# Design review: a three-helix minibinder against uS7

The target is the small ribosomal subunit protein uS7 from Candidatus Roizmanbacteria.

Target sequence: MPRRAYAKRKAQPDAQYQSLAVAKLINLIMESGKKMLAERIVYDMMAEIEKEKKMAPMEVLDTAIANIGPRFIVRPRRVGGASYMVPREVTPHHRLFLAMRWLVDAARERSNKEYKTFSAKLKAEVLDGYDKKGAAFDKKMQSEKLAEANKVFAHFNW

Starting binder: PTAEEVFEEFKEAFRELIKIKAKYVRKEFFGEDMGSKAELQEALKEAEARVDELLAKLEEVVKREGGDDEFMKKLQSDLELLKMIARILL

Predicted structure:
């Protein structure tokens, strides 16, 4: 068994930005243990962000993550055969994970016609999230709106 | 039809919308296999249209019947909020 499968240690920050968020993003992108390819994708994206925005790319990424991370989600639940969507407050750790998961998912859905590499797709989503737009940010907005609606509706005794 | 009858239909349609929206949330937010995204989006469209239709009927019946009973007063005061909740779920 590989020793990595038994590790209960805290996640290590990435080598370049010394960031746990970057390390988690690399792990979310990684397929079939290809960590070096995932690292190249993320670091190429970060370099392109710096070139385009002329800002520290960590500041851009952290802002996008903060914008995309939902404070509330809904969880589908069945009670007595009826379906409900239960609003739940999201912990800070889970907000970070969801933001990055939604960034990666949204990047994968971007058009190959406009974006020739996954790094370019990921950059586009991060920049859009920084500007409070894009598919990942829309998912955050949908999640929080659903939670709000279900909280309000629960107070009607209808 | 009475306002109460239309409201009961609305509640049934709203429960159906919630059921379909829950499938959409499971698929899109939690990665569960709930069938085709296109099929779920079409089912959502149909359920949302039904809710919108019944909400419009409810608004019309409430304006036409009017009334001072407790049910009608509560429904009249909540109607704009019910419309907003339905739009958010759309």
């Amino acid at each position: 068994m590989p020793r990595r499968a038994y590790a209960k240690r805290k996640a290590q920050p990435d080598a370049q930005y010394q960031s746990l968020a970057v390390a988690k993003l690399i792990n979310l992108i990684m397929e079939s243990g290809k960590k070096m390819l995932a690292e190249r994708i993320v670091y190429d994206m970060m370099a392109e962000i710096e070139k385009e925005k002329k800002m520290a790319p960590m500041e851009v990424l952290d802002t996008a993550i903060a914008n995309i991370g939902p404070r509330f989600i809904v969880r589908p639940r069945r009670v007595g055969g009826a379906s409900y969507m239960v609003p739940r407050e999201v912990t800070p750790h889970h907000r970070l994970f969801l933001a990055m998961r939604w960034l990666v998912d949204a990047a994968r859905e971007r058009s190959n016609k406009e974006y020739k590499t996954f790094s370019a797709k990921l950059k586009a989503e991060v920049l859009d999230g920084y500007d409070k737009k894009g598919a990942a940010f829309d998912k955050k907005m949908q999640s929080e709106k659903l939670a709000e609606a279900n909280k309000v509706f629960a107070h009607f005794n209808w | 039809p009475t306002a109460e009858e239309v409201f009961e239909e609305f509640k049934e349609a709203f429960r159906e919308l919630i059921k379909i929206k829950a499938k959409y949330v499971r698929k899109e937010f939690f990665g569960e296999d709930m069938g085709s995204k296109a099929e779920l989006q079409e089912a959502l469209k149909e359920a949302e249209a039904r809710v919108d239709e019944l909400l419009a009927k409810l608004e019309e019946v409430v304006k036409r019947e009017g009334g001072d009973d407790e049910f009608m007063k509560k429904l009249q005061s909540d109607l704009e909020l019910l419309k907003m909740i339905a739009r958010i779920l759309l």

Every structure and every binding outcome below was computed from modeled complexes of the two proteins; none was measured.

## Helix 1 at K139 and helix 3 at F156

Trial 1 made two substitutions in the starting design, the first parent: F29M on helix 1 and L81M on helix 3. Introducing them was predicted to leave binding to the target about intact, so the parent stayed unchanged. F29 had rested on the target's K139, Q142 and S143; M29 kept those contacts and added W102, with a hydrogen bond from its own backbone. M81 stayed against V152 and F156, as L81 had. Methionine is also nonpolar, which probably explains the small effect.

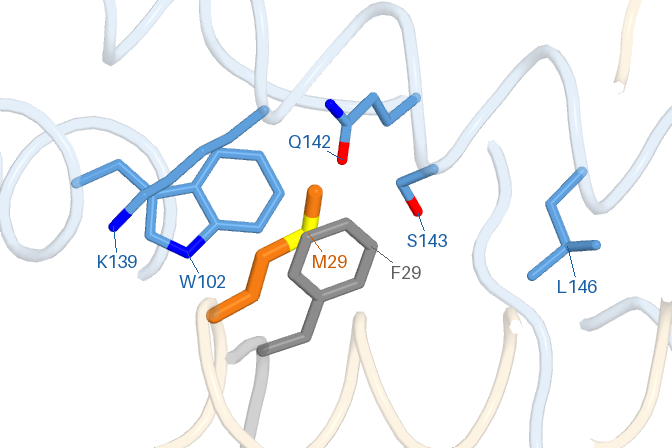
Close-up of F29M beside the target's W102, K139, Q142, S143 and L146, with the old side chain in gray, the new one in orange and the target's residues in blue. Each close-up shows one of several predicted models, with close polar atoms joined by dashes; the discussion ignores those that don't recur across predictions.

Trial 2 paired L82N with I85L, both on helix 3. Predicted binding verdict: worsened. The parent was kept. L82 had lain against the target's F156, and I85 against V152, F153 and F156. The variant's modeled complex was too uncertain to read new contacts from. Polar asparagine was probably a poor match for F156, though the pair was never separated.

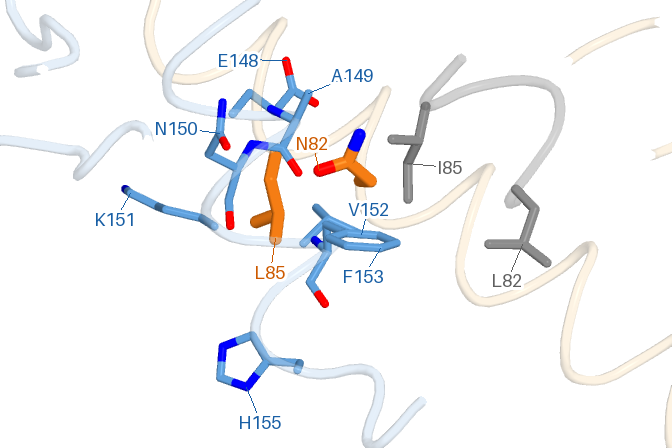
Close-up of I85L and L82N, laid onto the earlier design's pose, near the target's V152 and F153.

## Helix 1 from P76 to F153

Trial 3 combined A22L, V25L and F30L on helix 1 with K37A on helix 2. Under these four, predicted affinity for the target went down, and the parent stood. In the parent, A22 touched the target's P76 and M85, V25 touched V74 and P76, and F30 lay on R75, while K37 only grazed E109. The new arrangement could not be modeled reliably. Leucine's extra bulk at 22 may have been hard to fit, but any of the four could have been responsible.

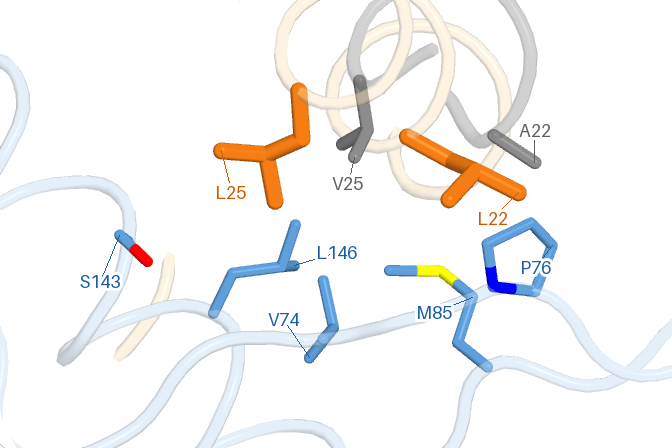
Close-up of V25L and A22L near the target's V74, P76 and M85.

Trial 4 brought in F14R and I18F on helix 1, and L81Y and L89A on helix 3. Predicted affinity afterward stood below that of the parent, which was retained. F14 had met the target's F153, L81 had met V152 and F156, and L89 had met A149; I18 made only marginal contact. No trustworthy pose emerged for the variant. One plausible cost was placing arginine's charge where a phenylalanine had faced F153.

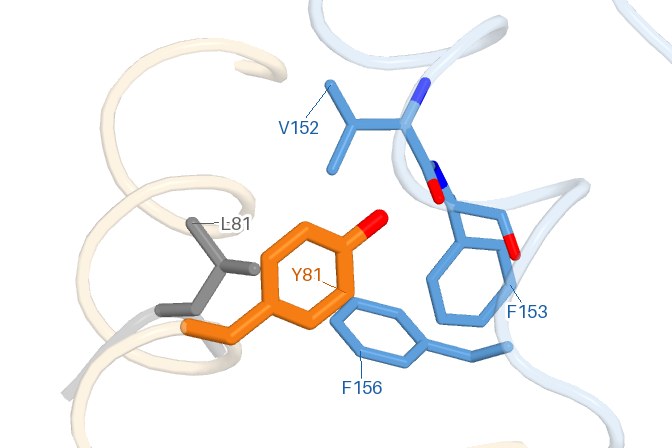
Close-up of L81Y, laid onto the earlier design's pose, near the target's V152, F153 and F156.

Trial 5 tested F14S and E28N, both on helix 1. Introducing them was predicted to lower binding to the target, so neither was carried forward. F14 had again been the residue against the target's F153. E28 sat near E109, a like charge, but its backbone also hydrogen-bonded to K139. The variant's contacts could not be resolved. Serine is small and polar, so losing the aromatic ring at 14 probably hurt, although E28N was not isolated.

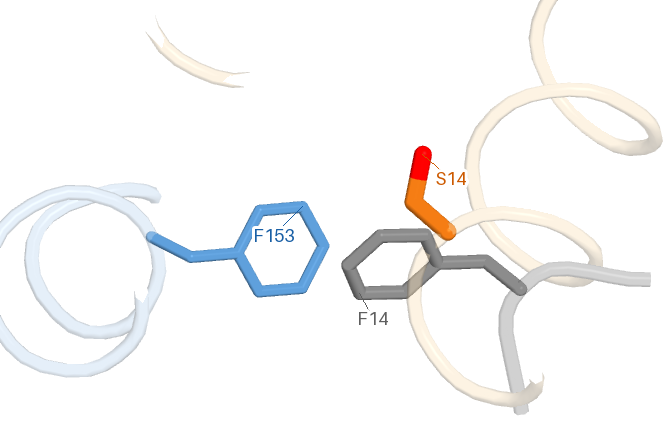
Close-up of F14S near the target's F153.

## The middle of helix 1, facing W102 and L146

Trial 6 joined I20T, V25F and F30M on helix 1 with K74R on helix 3. Predicted binding verdict: improved, by a large margin. All four substitutions were carried into the new parent. The binder shifted on the target. Where V25 had touched V74 and P76, F25 now reached W102, K139, Q142 and S143. Position 30 moved from R75 to I73 and L98, R74 kept K74's contact with W158, and residue 20 touched nothing steadily before or after. The larger aromatic surface at 25 probably helped, but the gain belonged to the set.

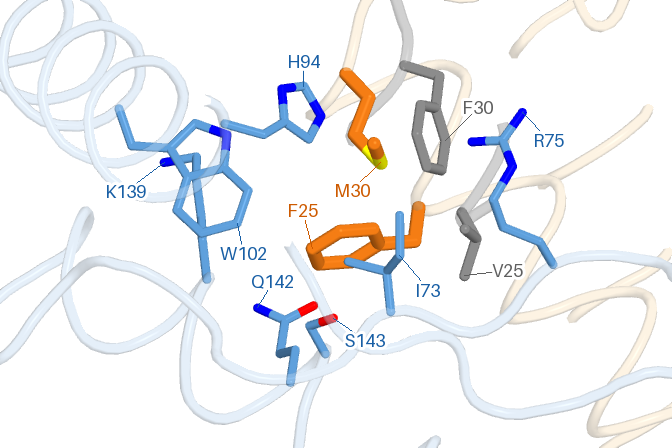
Close-up of V25F and F30M among the target's I73, W102, K139, Q142 and S143.

Trial 7 placed I18Y on helix 1 and I88L on helix 3. Under this pair, predicted affinity for the target went down, and the parent held. I18 had nestled against the target's M85, L146, N150 and F153. Y18 kept all four, added A149, and hydrogen-bonded to N150 and to the backbone of L146. L88 kept K145 and gained E148 and A149. These richer contacts do not explain the decline.

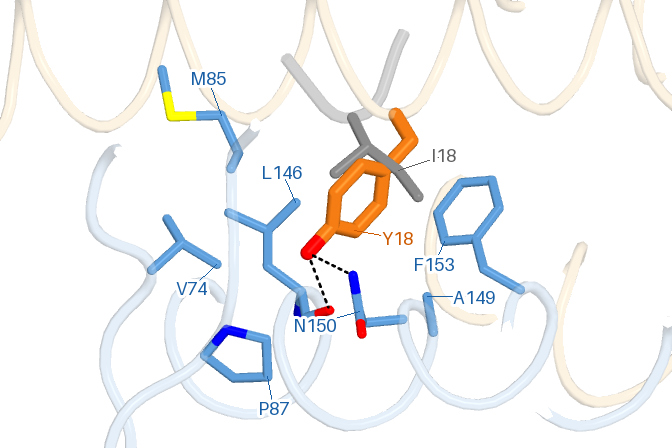
Close-up of I18Y near the target's M85, L146, A149, N150 and F153.

Trial 8 returned to I18Y, this time with T20V. Predicted affinity afterward stood far below that of the parent, which remained in place. Y18 kept M85, L146 and N150 and hydrogen-bonded to the backbone of M85, but lost F153. Elsewhere, F25 left K139 and F29 left W102. Residue 20 still had no steady contact. The lost nonpolar and aromatic contacts may have outweighed the new hydrogen bond.

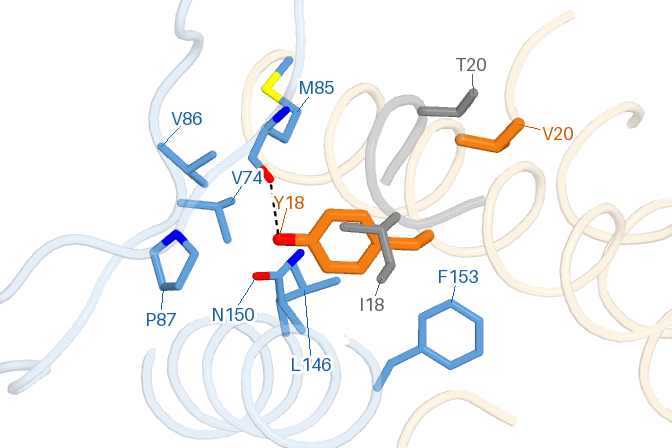
Close-up of I18Y and T20V near the target's M85, L146, N150 and F153.

## The aromatic patch and both ends of the interface

Trial 9 introduced K11M, K19R and F29S on helix 1 and L75P on helix 3. Introducing them was predicted to lower binding to the target sharply, and the parent was kept. K11 had lain on the target's F153, K19 on M85, and F29 on W102 and K139, with a backbone hydrogen bond to W102. L75 only brushed W158. The variant's contacts were unreadable. Proline tends to disrupt helices, so L75P may have damaged the binder itself, but the four changes were inseparable.

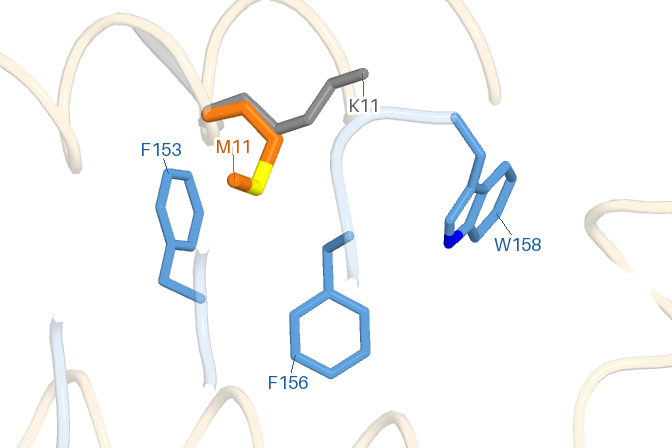
Close-up of K11M, laid onto the earlier design's pose, near the target's F153, F156 and W158.

Trial 10 changed two phenylalanines on helix 1, F14Y and F29Y. Predicted binding verdict: worsened, and severely. The parent remained. F14 had faced the target's F153, and F29 had faced W102 and K139. No dependable pose was available for the variant. Each substitution kept the ring and added a polar hydroxyl, which may have been unwelcome at one or both sites.

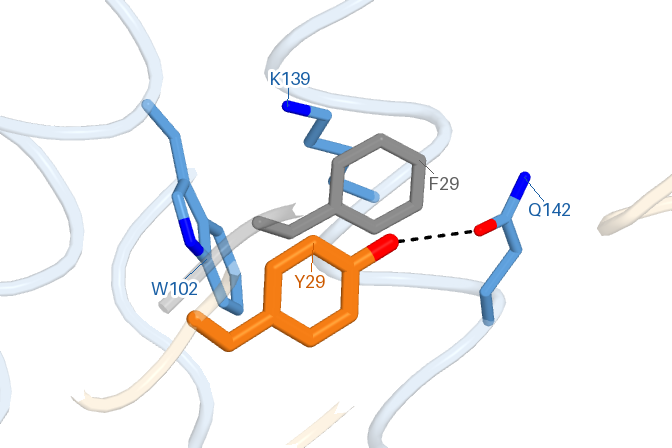
Close-up of F29Y near the target's W102, K139 and Q142.

Trial 11 altered helix 3 with L75V and L89E. Under these substitutions, predicted affinity for the target went down sharply, leaving the parent as it was. L75 had scarcely met the target's W158, whereas L89 had rested on L146 and A149. The new contacts could not be established. Glutamate's charge was probably unsuited to the nonpolar surroundings of 89, though L75V came with it.

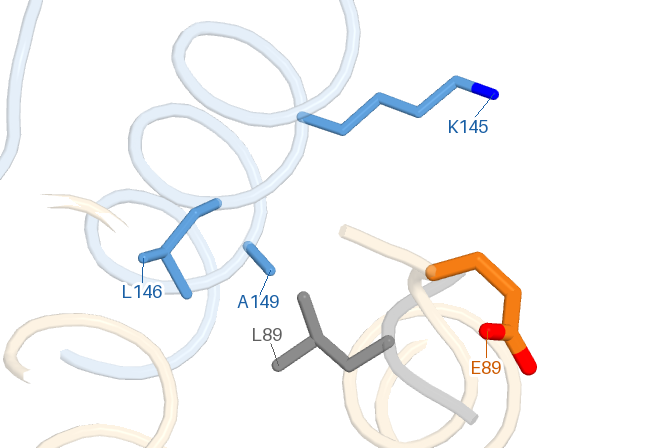
Close-up of L89E, laid onto the earlier design's pose, near the target's K145, L146 and A149.

Trial 12 made F14Y, I18K and K21N on helix 1 and R74K on helix 3. Predicted affinity afterward stood far below that of the parent, so none was adopted. The binder took a different pose. Y14 touched the target's F153, F156 and W158 and hydrogen-bonded to the backbones of V152 and F156. K18 kept F153 but lost M85, L146 and N150, gaining a hydrogen bond to N157. N21 held L146, added F153 and bonded to N150; K74 lost W158. Replacing nonpolar I18 with a charged lysine may have contributed.

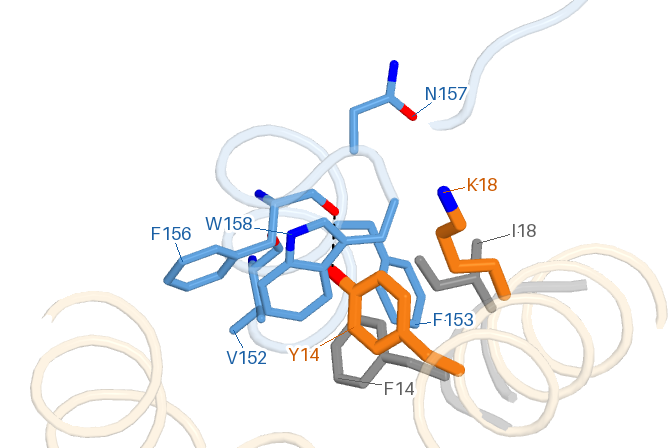
Close-up of I18K and F14Y, with the old binder laid onto the new pose, near the target's F153, F156, N157 and W158.

## The R75 edge and helix 1's polar contacts

Trial 13 tried R15Y and R26K, both on helix 1. Introducing them was predicted to lower binding to the target sharply, and the parent stayed. R15 had contacted the target's F153 and hydrogen-bonded to N157; Y15 turned to Y84 and M85 instead. R26 had touched P76 close to R75, a like charge, and K26 made only weak contact there. The binder's E32 also lost its salt bridge with R75. Losing that charge pairing may have contributed.

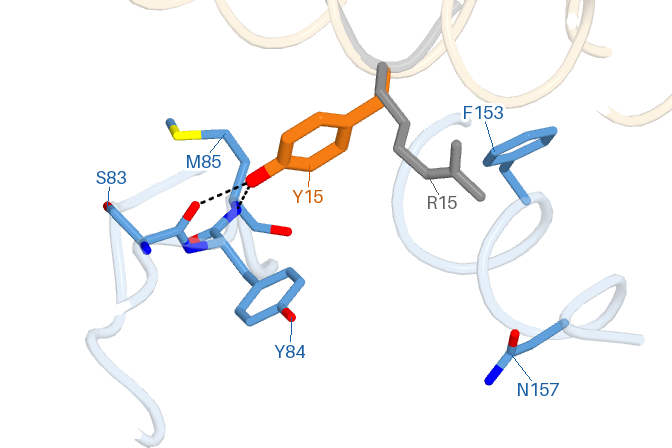
Close-up of R15Y near the target's Y84, M85, F153 and N157.

Trial 14 put R26L on helix 1 and I88L on helix 3. Predicted binding verdict: improved, plainly. Both joined the parent. L26 lay against the target's R75, replacing an arginine that had faced a like charge. L88 kept K145 and added E148 and A149. Removing the like charge at 26 probably helped, but the two contributions were not separated.

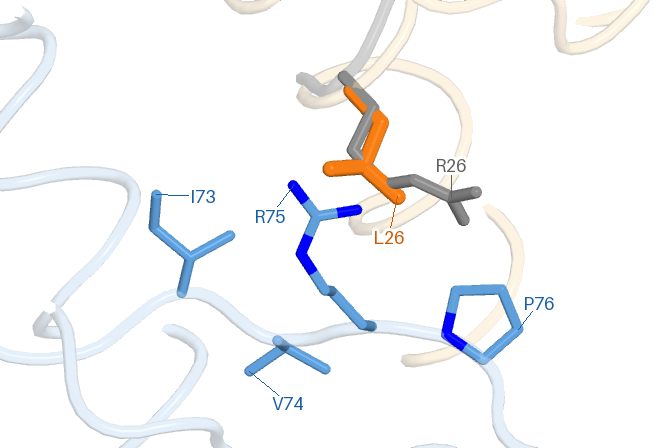
Close-up of R26L near the target's V74, R75 and P76.

Trial 15 combined E8L, I18N and L26Y on helix 1 with R74M on helix 3. Under these four, predicted affinity for the target went down sharply, and the parent was retained. N18 kept only N150, through a hydrogen bond, losing M85, L146 and F153. Y26 touched V74 and P76 and bonded to the backbone of V74. M74 lost W158, while E8 had barely met it to begin with. Asparagine's polarity at 18 was probably one cost among several.

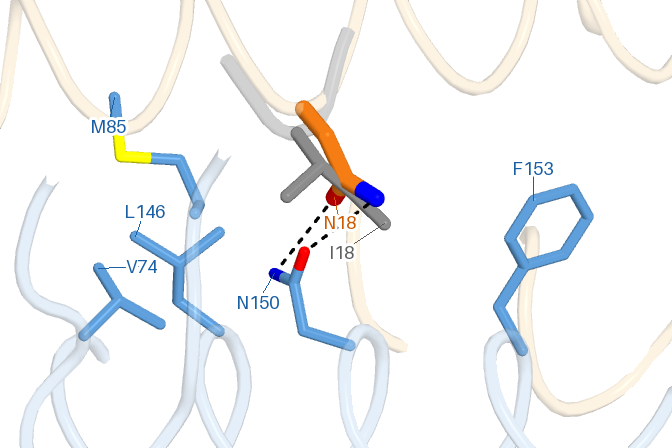
Close-up of I18N near the target's M85, L146, N150 and F153.

Trial 16 made F14E and I18L, both on helix 1. Predicted affinity afterward stood far below that of the parent, which was left unchanged. F14 had lain on the target's A149 and F153; E14 merely grazed F153. L18 kept N150 and F153 and gained A149, but lost M85 and L146. A charged side chain in place of the aromatic one at 14 probably hurt.

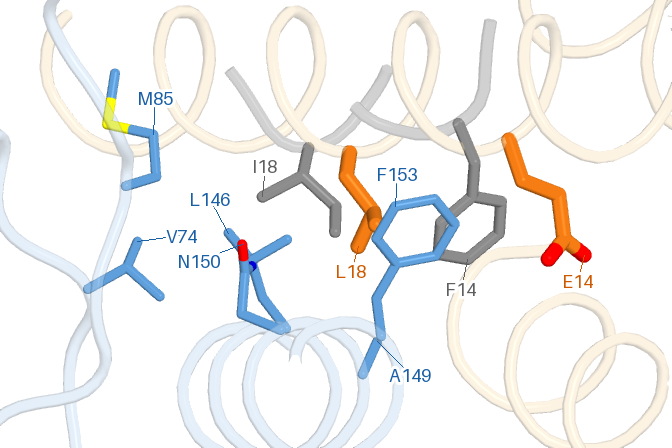
Close-up of I18L and F14E near the target's M85, L146, A149, N150 and F153.

Trial 17 placed F25Y on helix 1 and R74K on helix 3. Introducing them was predicted to leave binding to the target about intact, so the parent did not change. Y25 kept Q142 and S143, gained L146 and a hydrogen bond to Q142, and lost W102 and K139. K74 still lay on W158. The new hydrogen bond may have offset the lost contacts.

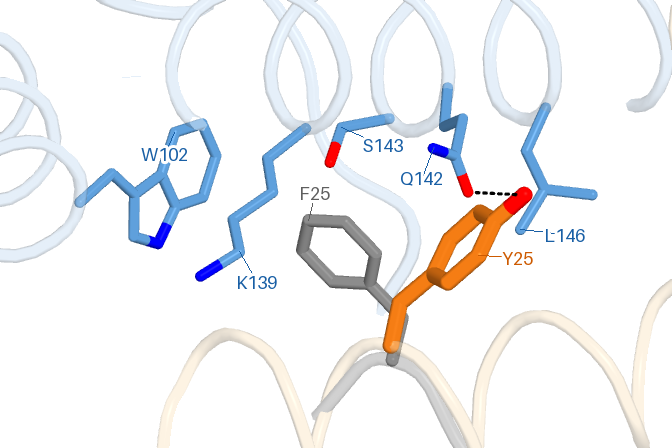
Close-up of F25Y near the target's W102, K139, Q142, S143 and L146.

The best design overall was the one from trial 14, carrying I20T, V25F, R26L, F30M, K74R and I88L. It was predicted to bind far better than the starting design.

Final binder: PTAEEVFEEFKEAFRELIKTKAKYFLKEFMGEDMGSKAELQEALKEAEARVDELLAKLEEVVKREGGDDEFMKRLQSDLELLKMIARLLL

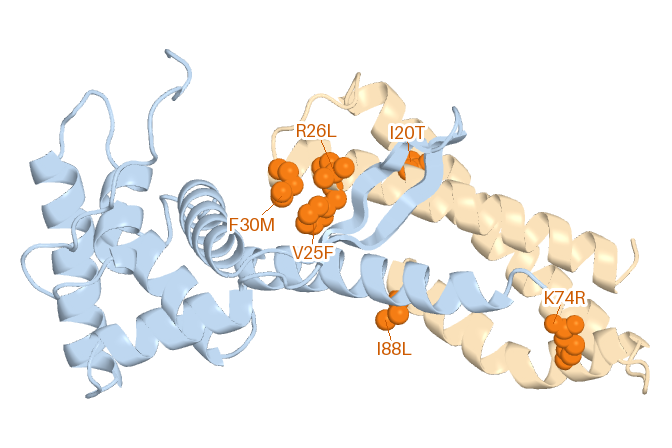
The whole final complex, with the target in pale blue, the binder in pale orange and the side chains that differ from the start as orange spheres.

## What this target wants from a binder

The models favored a largely nonpolar helix 1. Position 14 called for phenylalanine against F153: arginine, serine, tyrosine and glutamate all appeared in weaker designs, though always with other substitutions. Isoleucine at 18 was likewise never bettered in company, even by leucine. An aromatic residue suited 25, where tyrosine roughly matched phenylalanine in a pair. At 29, methionine was tolerated in the original pose, while serine and tyrosine came with sharp losses in the later one.

Near R75, the models favored leucine at 26 over a positive charge, with E32 available for a salt bridge. Methionine at 30 reached I73 and L98 in the improved pose.

On helix 3, nonpolar residues at 81, 82, 85, 88 and 89 covered the stretch from K145 to F156. Leucine at 88 belonged to the best design, yet also to a weaker one containing I18Y. Arginine or lysine at 74 could meet W158. The predictions advised against charged or polar replacements at 14, 18, 82 and 89, and against proline at 75, with the caution that no substitution was tested alone.